User: The target is an RloB family protein from Streptomyces.

Target sequence: MPVLVVCGARNTEPTYLRGLLASVGNRAVAVKIRICDDDPVSVVRHAIRQRDMARGHFHHVWCVLDVDEFAHLDEALRLAIDEDVEVALSNPCFELWLLLHFRDHRANISGYGQAKQHLAAHHPNYSKAAREFGFDRYRDGWPAAVERARKLARPGEEAKANPSSSMWRLVEEVVADQPRA

Starting binder: NNYESIEEFIEEFEEEVEELIEETDDEEIIEELEELFSFVLEWFGQEVDDDEFAFMTGVFLERLRELREEIRRQ

A model of the two together, with the target as the first chain:
Amino acid sequence: MPVLVVCGARNTEPTYLRGLLASVGNRAVAVKIRICDDDPVSVVRHAIRQRDMARGHFHHVWCVLDVDEFAHLDEALRLAIDEDVEVALSNPCFELWLLLHFRDHRANISGYGQAKQHLAAHHPNYSKAAREFGFDRYRDGWPAAVERARKLARPGEEAKANPSSSMWRLVEEVVADQPRA
Amino acid sequence: NNYESIEEFIEEFEEEVEELIEETDDEEIIEELEELFSFVLEWFGQEVDDDEFAFMTGVFLERLRELREEIRRQ
């Protein structure tokens, strides 16, 4: 049974995930990536609807969300908990997760603009609006990003911990090796 | 599931949905059939590879079969 991942943004997050999945062989789970470019409550409701319409054909359901850009984040997180939907939450934004591919960063990040400034040293001309993401830059760094993100916050505390990302939990699930026996 | 394309699947699925809607007066089942077809269109409105096509057509046909059986129990 595949894992469903619903991205709250149209470009970078789904393209990142597709690049990651293409770069990793022998994965234990298939992944279906959908886009819902909307407020966080709507993204979570969309994921619930897709799970329910698929009638148990998805093993696990994830939403990819940012702290920085959304009103009603607390409502979305509560709904996700109530409905057994996992959230990969980046504080303040997904670009913090991207930065961790290249280096540690523990200092507060005020928002997308500052995250982009830090990221520019490693990914010149990065733009979340660009159609071409270029996963190759991140290929070697994703295992270190998992390690760095895990140390930034306790699981479930990401909304209150700047900077942090629970993307490491999603990545570990979707890259897990298929058992040989 | 021997469909040559997404377009072929959608056309055949729509025809069966329309037939089933005509077979019942149950407004809740009619709404479920309409929602199911709307979901088919929404899903295939984004990029789909061959594995996803095979997987999702199976899901949609299973749901359609369940609704058909429900109509026949009436």
């Amino acid at each position: 049974m595949p894992v469903l991942v619903v991205c709250g943004a149209r470009n970078t997050e789904p393209t990142y995930l597709r690049g990651l999945l293409a770069s990793v062989g022998n994965r234990a789970v298939a992944v279906k990536i959908r886009i819902c470019d909307d407020d966080p409550v709507s993204v979570v409701r969309h994921a619930i609807r897709q799970r329910d319409m698929a009638r148990g054909h998805f093993h696990h359901v994830w939403c990819v969300l940012d702290v920085d850009e959304f009103a009603h984040l607390d409502e979305a997180l509560r709904l996700a908990i109530d409905e057994d939907v996992e959230v990969a939450l980046s504080n303040p934004c997904f670009e913090l997760w991207l930065l961790l591919h290249f280096r540690d960063h523990r200092a507060n990040i005020s928002g997308y603009g500052q995250a982009k400034q830090h990221l520019a040293a490693h990914h010149p001309n990065y733009s979340k609006a660009a159609r071409e993401f270029g996963f190759d830059r991140y290929r070697d760094g994703w295992p270190a990003a998992v390690e760095r993100a895990r140390k930034l916050a306790r699981p479930g505390e990401e909304a209150k911990a700047n900077p942090s990302s629970s993307m490491w939990r999603l990545v570990e699930e979707v890259v897990a090796d298929q058992p040989r026996a | 599931n021997n469909y040559e394309s997404i377009e072929e699947f959608i056309e055949e699925f729509e025809e069966e949905v329309e037939e089933l809607i005509e077979e019942t007066d149950d407004e809740e089942i009619i709404e479920e059939l309409e929602e199911l077809f709307s979901f088919v269109l929404e899903w295939f409105g984004q990029e789909v590879d061959d594995d996803e096509f095979a997987f999702m057509t199976g899901v949609f046909l299973e749901r359609l079969r369940e609704l058909r059986e429900e109509i026949r129990r009436q």

All complexes here are computed models, so every binding outcome is predicted rather than measured.

What does Trp43Tyr do in the binder's helix 2?

Expert: Trp43 lies against target Arg34, Gln50 and Phe58, with a backbone hydrogen bond to Arg34. With tyrosine, the modelled interface deteriorates. The binder cannot be placed reliably, suggesting that this site needs the larger indole ring.

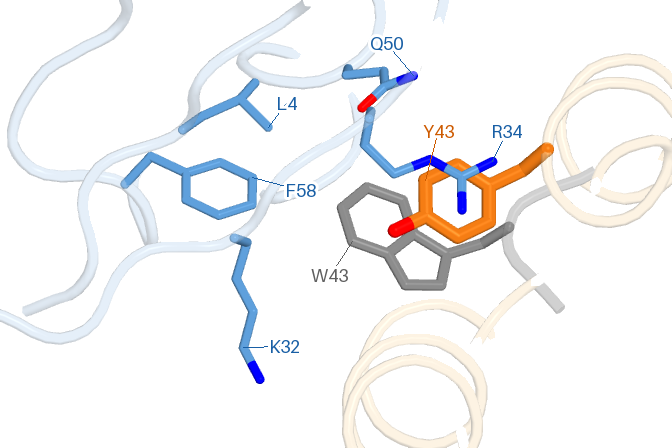
Trp43Tyr near target Leu4, Lys32, Arg34, Gln50 and Phe58, with the old side chain gray, the new one orange and target residues blue. Only one of the repeated predictions is pictured each time, with dashes for its possible hydrogen bonds; the description keeps to bonds found in a majority of the models.

User: What about Leu36Met in the same helix?

Expert: Leu36 only grazes target Met53. The modelled interface deteriorates, so the starting design remains the baseline. No dependable binding arrangement emerges, which that slight contact does not explain.

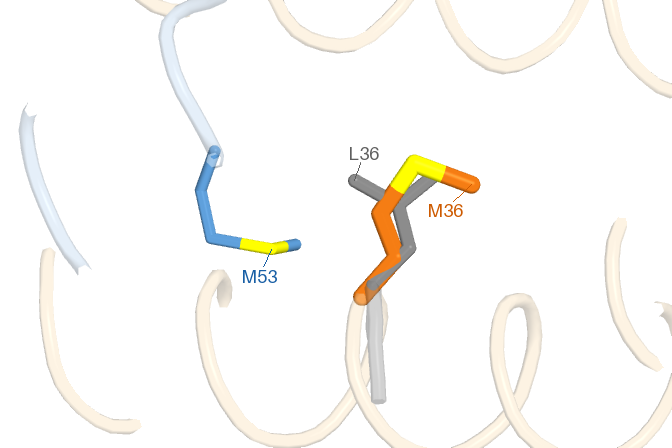
Leu36Met, overlaid on the earlier design's pose, beside target Met53.

User: How do Ser38Asp, Glu52Asp and Phe55Trp fare together?

Expert: Ser38, in helix 2, has no lasting target contact. In helix 3, Glu52 touches target Lys32 and forms a salt bridge with Arg34, while Phe55 nestles among target Pro2, Lys32, His57 and Phe58.

The modelled interface improves, and all three enter the baseline. Asp38 brushes target Arg49, Asp52 now pairs with Lys32, and Trp55 keeps the same neighbours. Binder Glu42 gains a hydrogen bond to target Gln50. Better charge pairing may contribute, but no single change can be credited.

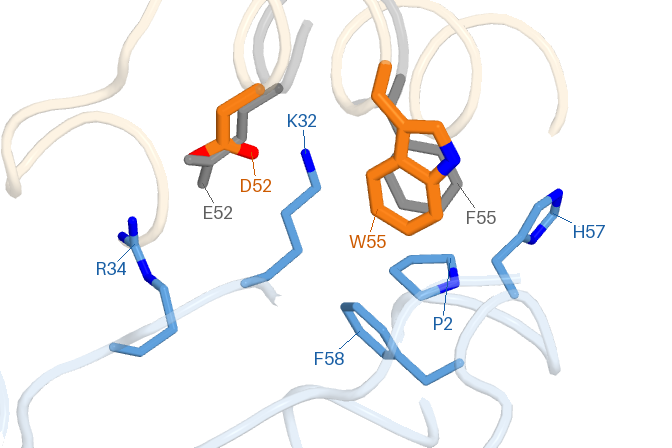
Phe55Trp and Glu52Asp with target Pro2, Lys32, Arg34, His57 and Phe58.

User: And Phe39Trp, in helix 2?

Expert: Phe39 rests on target Gln50 and Met53. This change improves the modelled interface and is kept. Trp39 contacts target Met53 and Ala54 and hydrogen-bonds to Gln50. Indole probably suits this partly polar patch because it combines a broad face with an NH donor.

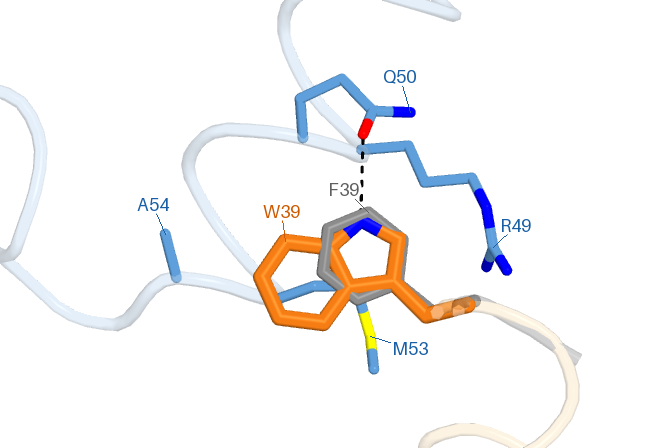
Phe39Trp with target Arg49, Gln50, Met53 and Ala54.

User: What happens with Val59Ile in helix 3?

Expert: Val59 sits against target His57. The modelled interface improves, and Ile59 joins the baseline. It touches the same histidine, perhaps fitting more snugly with its extra carbon.

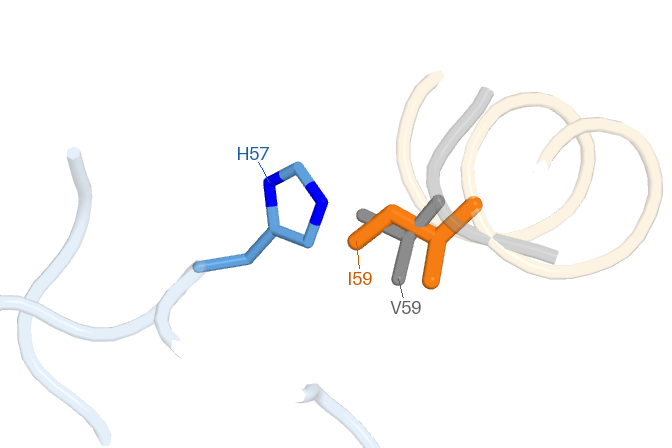
Val59Ile beside target His57.

User: What about combining Trp43Phe, Val48Asp and Asp51Glu?

Expert: Trp43 holds target Arg34, Gln50 and Phe58. Loop residue Val48 skims target Arg34, and Asp51 in helix 3 skims Lys32. The modelled interface deteriorates sharply. The binder shifts, Phe43 settles on target Lys32 and Phe58, and neither Asp48 nor Glu51 makes steady contact. Losing the indole is a plausible cause, though this round cannot isolate it.

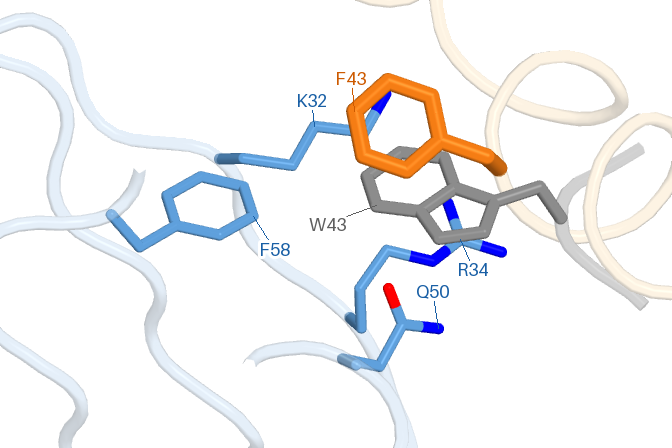
Trp43Phe with target Lys32, Arg34, Gln50 and Phe58.

User: How does Glu42Gln fare in helix 2?

Expert: Glu42 touches target His46, forms a salt bridge with Arg49, hydrogen-bonds to Gln50 and has a backbone hydrogen bond with Arg34. The modelled interface deteriorates greatly. Gln42 makes only a hydrogen bond to Arg49. Since the two side chains are similar in size, the negative charge probably holds this network together.

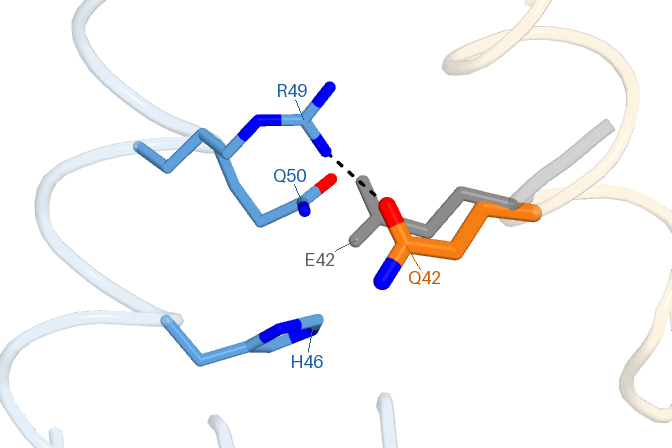
Glu42Gln with target His46, Arg49 and Gln50.

User: And Leu36Pro?

Expert: Leu36 still has just a glancing contact with target Met53. Proline makes the modelled interface deteriorate severely. No reliable placement is found, possibly because proline, lacking a backbone NH, disrupts helix 2.

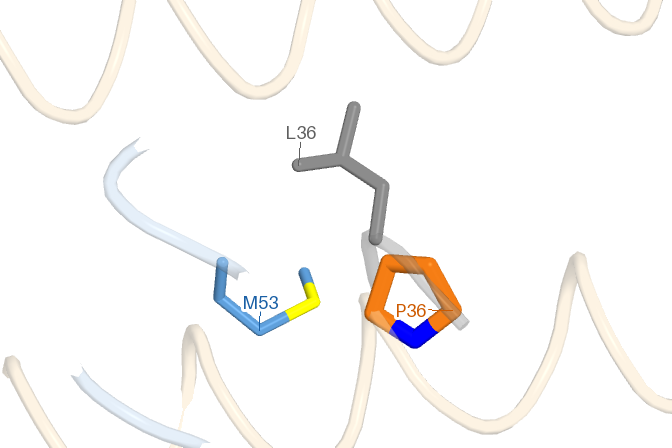
Leu36Pro beside target Met53.

User: What does Trp39Phe do to this baseline?

Expert: Trp39 hydrogen-bonds to target Gln50 and covers Met53 and Ala54. On reversal, the modelled interface deteriorates markedly. Phe39 touches Gln50 and Met53, but binder positions 39 and 42 both lose their hydrogen bonds to Gln50, supporting a role for the indole NH.

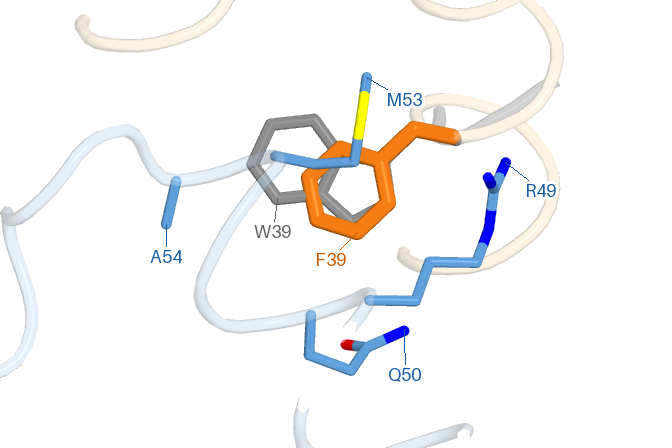
Trp39Phe with target Arg49, Gln50, Met53 and Ala54.

User: What about Val48Trp in the loop?

Expert: Val48 lightly touches target Arg34. The modelled interface deteriorates substantially. Trp48 still only brushes Arg34, while binder Glu42 loses its bonds to target Arg34, Arg49 and Gln50, gaining one to His46. The added bulk may unsettle that polar network.

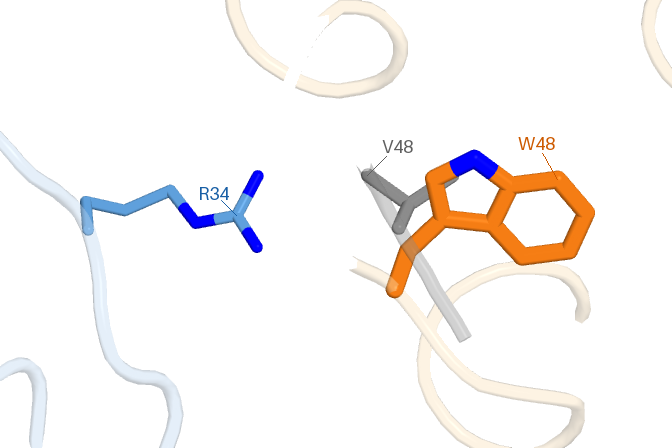
Val48Trp beside target Arg34.

User: How does a round with Asn2Pro, Glu35Asp and Phe60Met turn out?

Expert: Asn2, in the opening loop, and Phe60, in helix 3, lack steady target contacts. Glu35, in helix 2, grazes target Arg49 and Met53.

The modelled interface improves, and all three are carried forward. Asp35 forms a salt bridge with Arg49 and rests on Met53, while Pro2 and Met60 remain without stable partners on the target. The shorter acid may position its charge better, though the other changes could help through the fold.

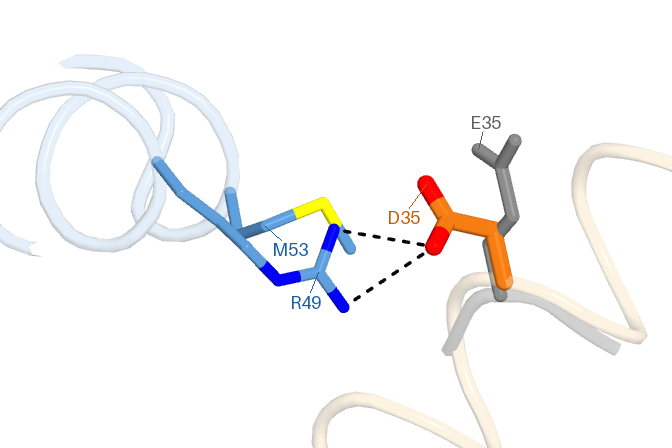
Glu35Asp with target Arg49 and Met53.

User: And Phe44Tyr, Ile59Phe and Glu66Gln together?

Expert: Phe44, in helix 2, skims target Arg34. In helix 3, Ile59 touches target His57 and Glu66 pairs with Arg55. Here the modelled interface deteriorates steeply. Tyr44 remains marginal, Phe59 spreads over target Met53, Ala54 and His57, and Gln66 loses the salt bridge. Either crowding or the missing charge could be responsible.

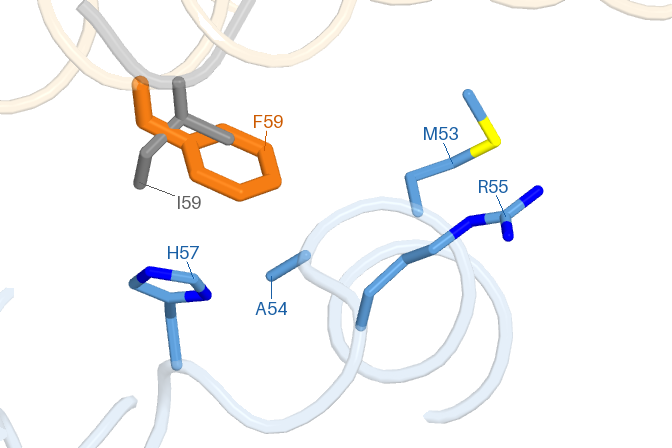
Ile59Phe with target Met53, Ala54, Arg55 and His57.

User: What does Trp55Phe do?

Expert: Trp55 contacts target Pro2, Lys32, His57 and Phe58. The modelled interface is essentially unchanged, and the baseline keeps tryptophan. Phe55 retains only Pro2 and Lys32, suggesting that a smaller aromatic ring suffices.

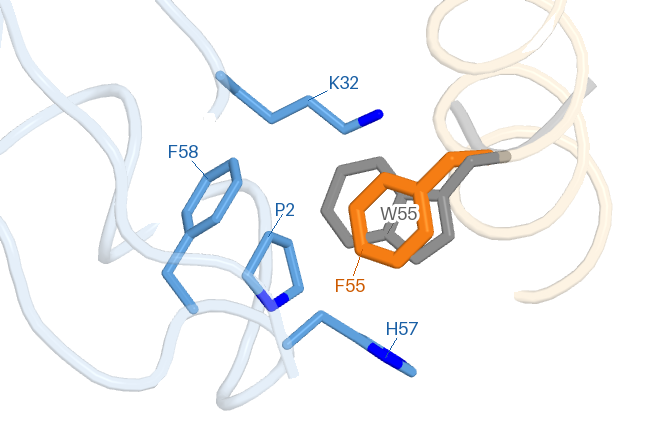
Trp55Phe with target Pro2, Lys32, His57 and Phe58.

User: What about Asp35Pro, Gln46Leu and Glu47Trp?

Expert: Asp35 engages target Arg49 and Met53. In the loop, Gln46 lies against target Arg34 and Ile35, hydrogen-bonding to the latter's backbone, and Glu47 grazes Arg34.

The modelled interface deteriorates heavily. Pro35 keeps only Met53, Leu46 touches target Ile35 without the hydrogen bond, and Trp47 reaches target Arg18. Lost polar bonds and a proline within the helix may both contribute.

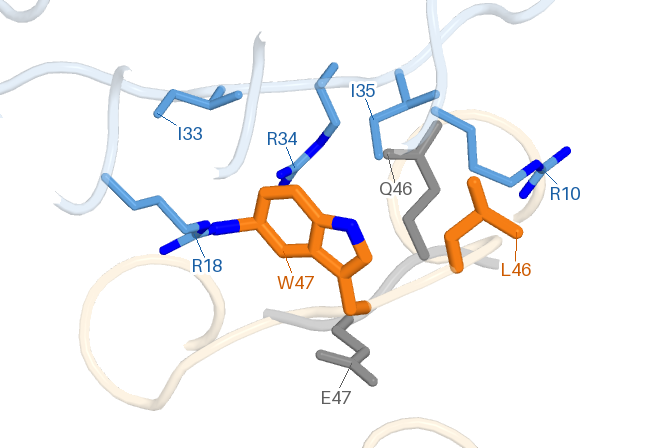
Gln46Leu and Glu47Trp with target Arg10, Arg18, Ile33, Arg34 and Ile35.

User: How does Trp39Ile fare?

Expert: Trp39 spans target Gln50, Met53 and Ala54. With isoleucine, the modelled interface deteriorates sharply. Ile39 reaches only Met53, binder Asp35 loses its salt bridge, and binder Glu42 loses its bond to Gln50. Hydrophobicity alone seems insufficient here.

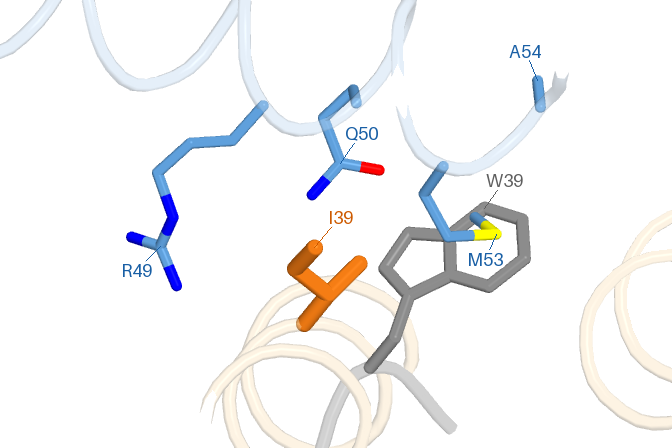
Trp39Ile with target Arg49, Gln50, Met53 and Ala54.

User: And Glu62Ala in helix 3?

Expert: Glu62 makes faint contact with target His57. The modelled interface holds about level, and the baseline stays. Ala62 has no steady target contact, so the original one probably matters little.

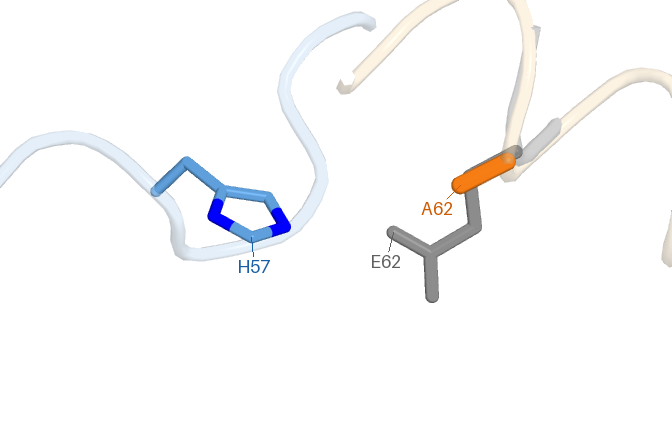
Glu62Ala beside target His57.

User: Which design is best overall, and what does this target want?

Expert: The best carries Asn2Pro, Glu35Asp, Ser38Asp, Phe39Trp, Glu52Asp, Phe55Trp, Val59Ile and Phe60Met. Its modelled interface improves greatly on the start and is predicted with confidence.

Final binder: NPYESIEEFIEEFEEEVEELIEETDDEEIIEELEDLFDWVLEWFGQEVDDDDFAWMTGIMLERLRELREEIRRQ

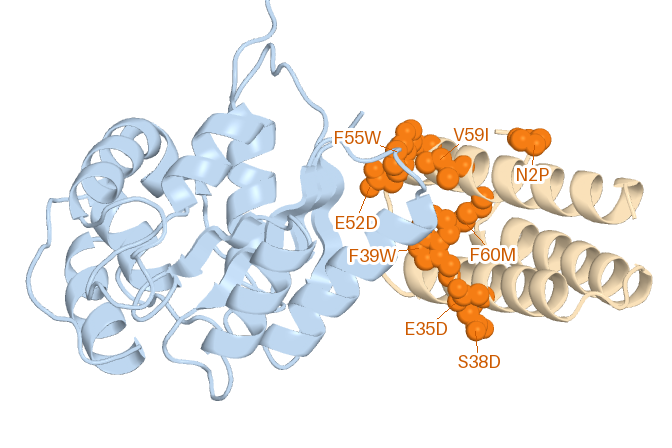
The final complex, with the target pale blue, the binder pale orange and side chains that differ from the start as orange spheres.

The predictions favor two tryptophans on binder helix 2: Trp39 against target Gln50, Met53 and Ala54, and Trp43 against Arg34, Gln50 and Phe58. Around them, binder acids meet the target's positive charges: Asp35 and Glu42 with Arg49, Asp52 with Lys32, and Glu66 with Arg55. Of these acids, only Glu42 is tested alone. Binder Gln46 adds a hydrogen bond to the target's backbone, position 55 accepts tryptophan or phenylalanine, and position 59 prefers isoleucine to valine.

The predictions disfavor shrinking Trp39 or Trp43, neutralizing Glu42, putting proline or methionine at binder position 36, or placing a bulky ring at 48. Those last two positions show that even residues with little target contact can matter.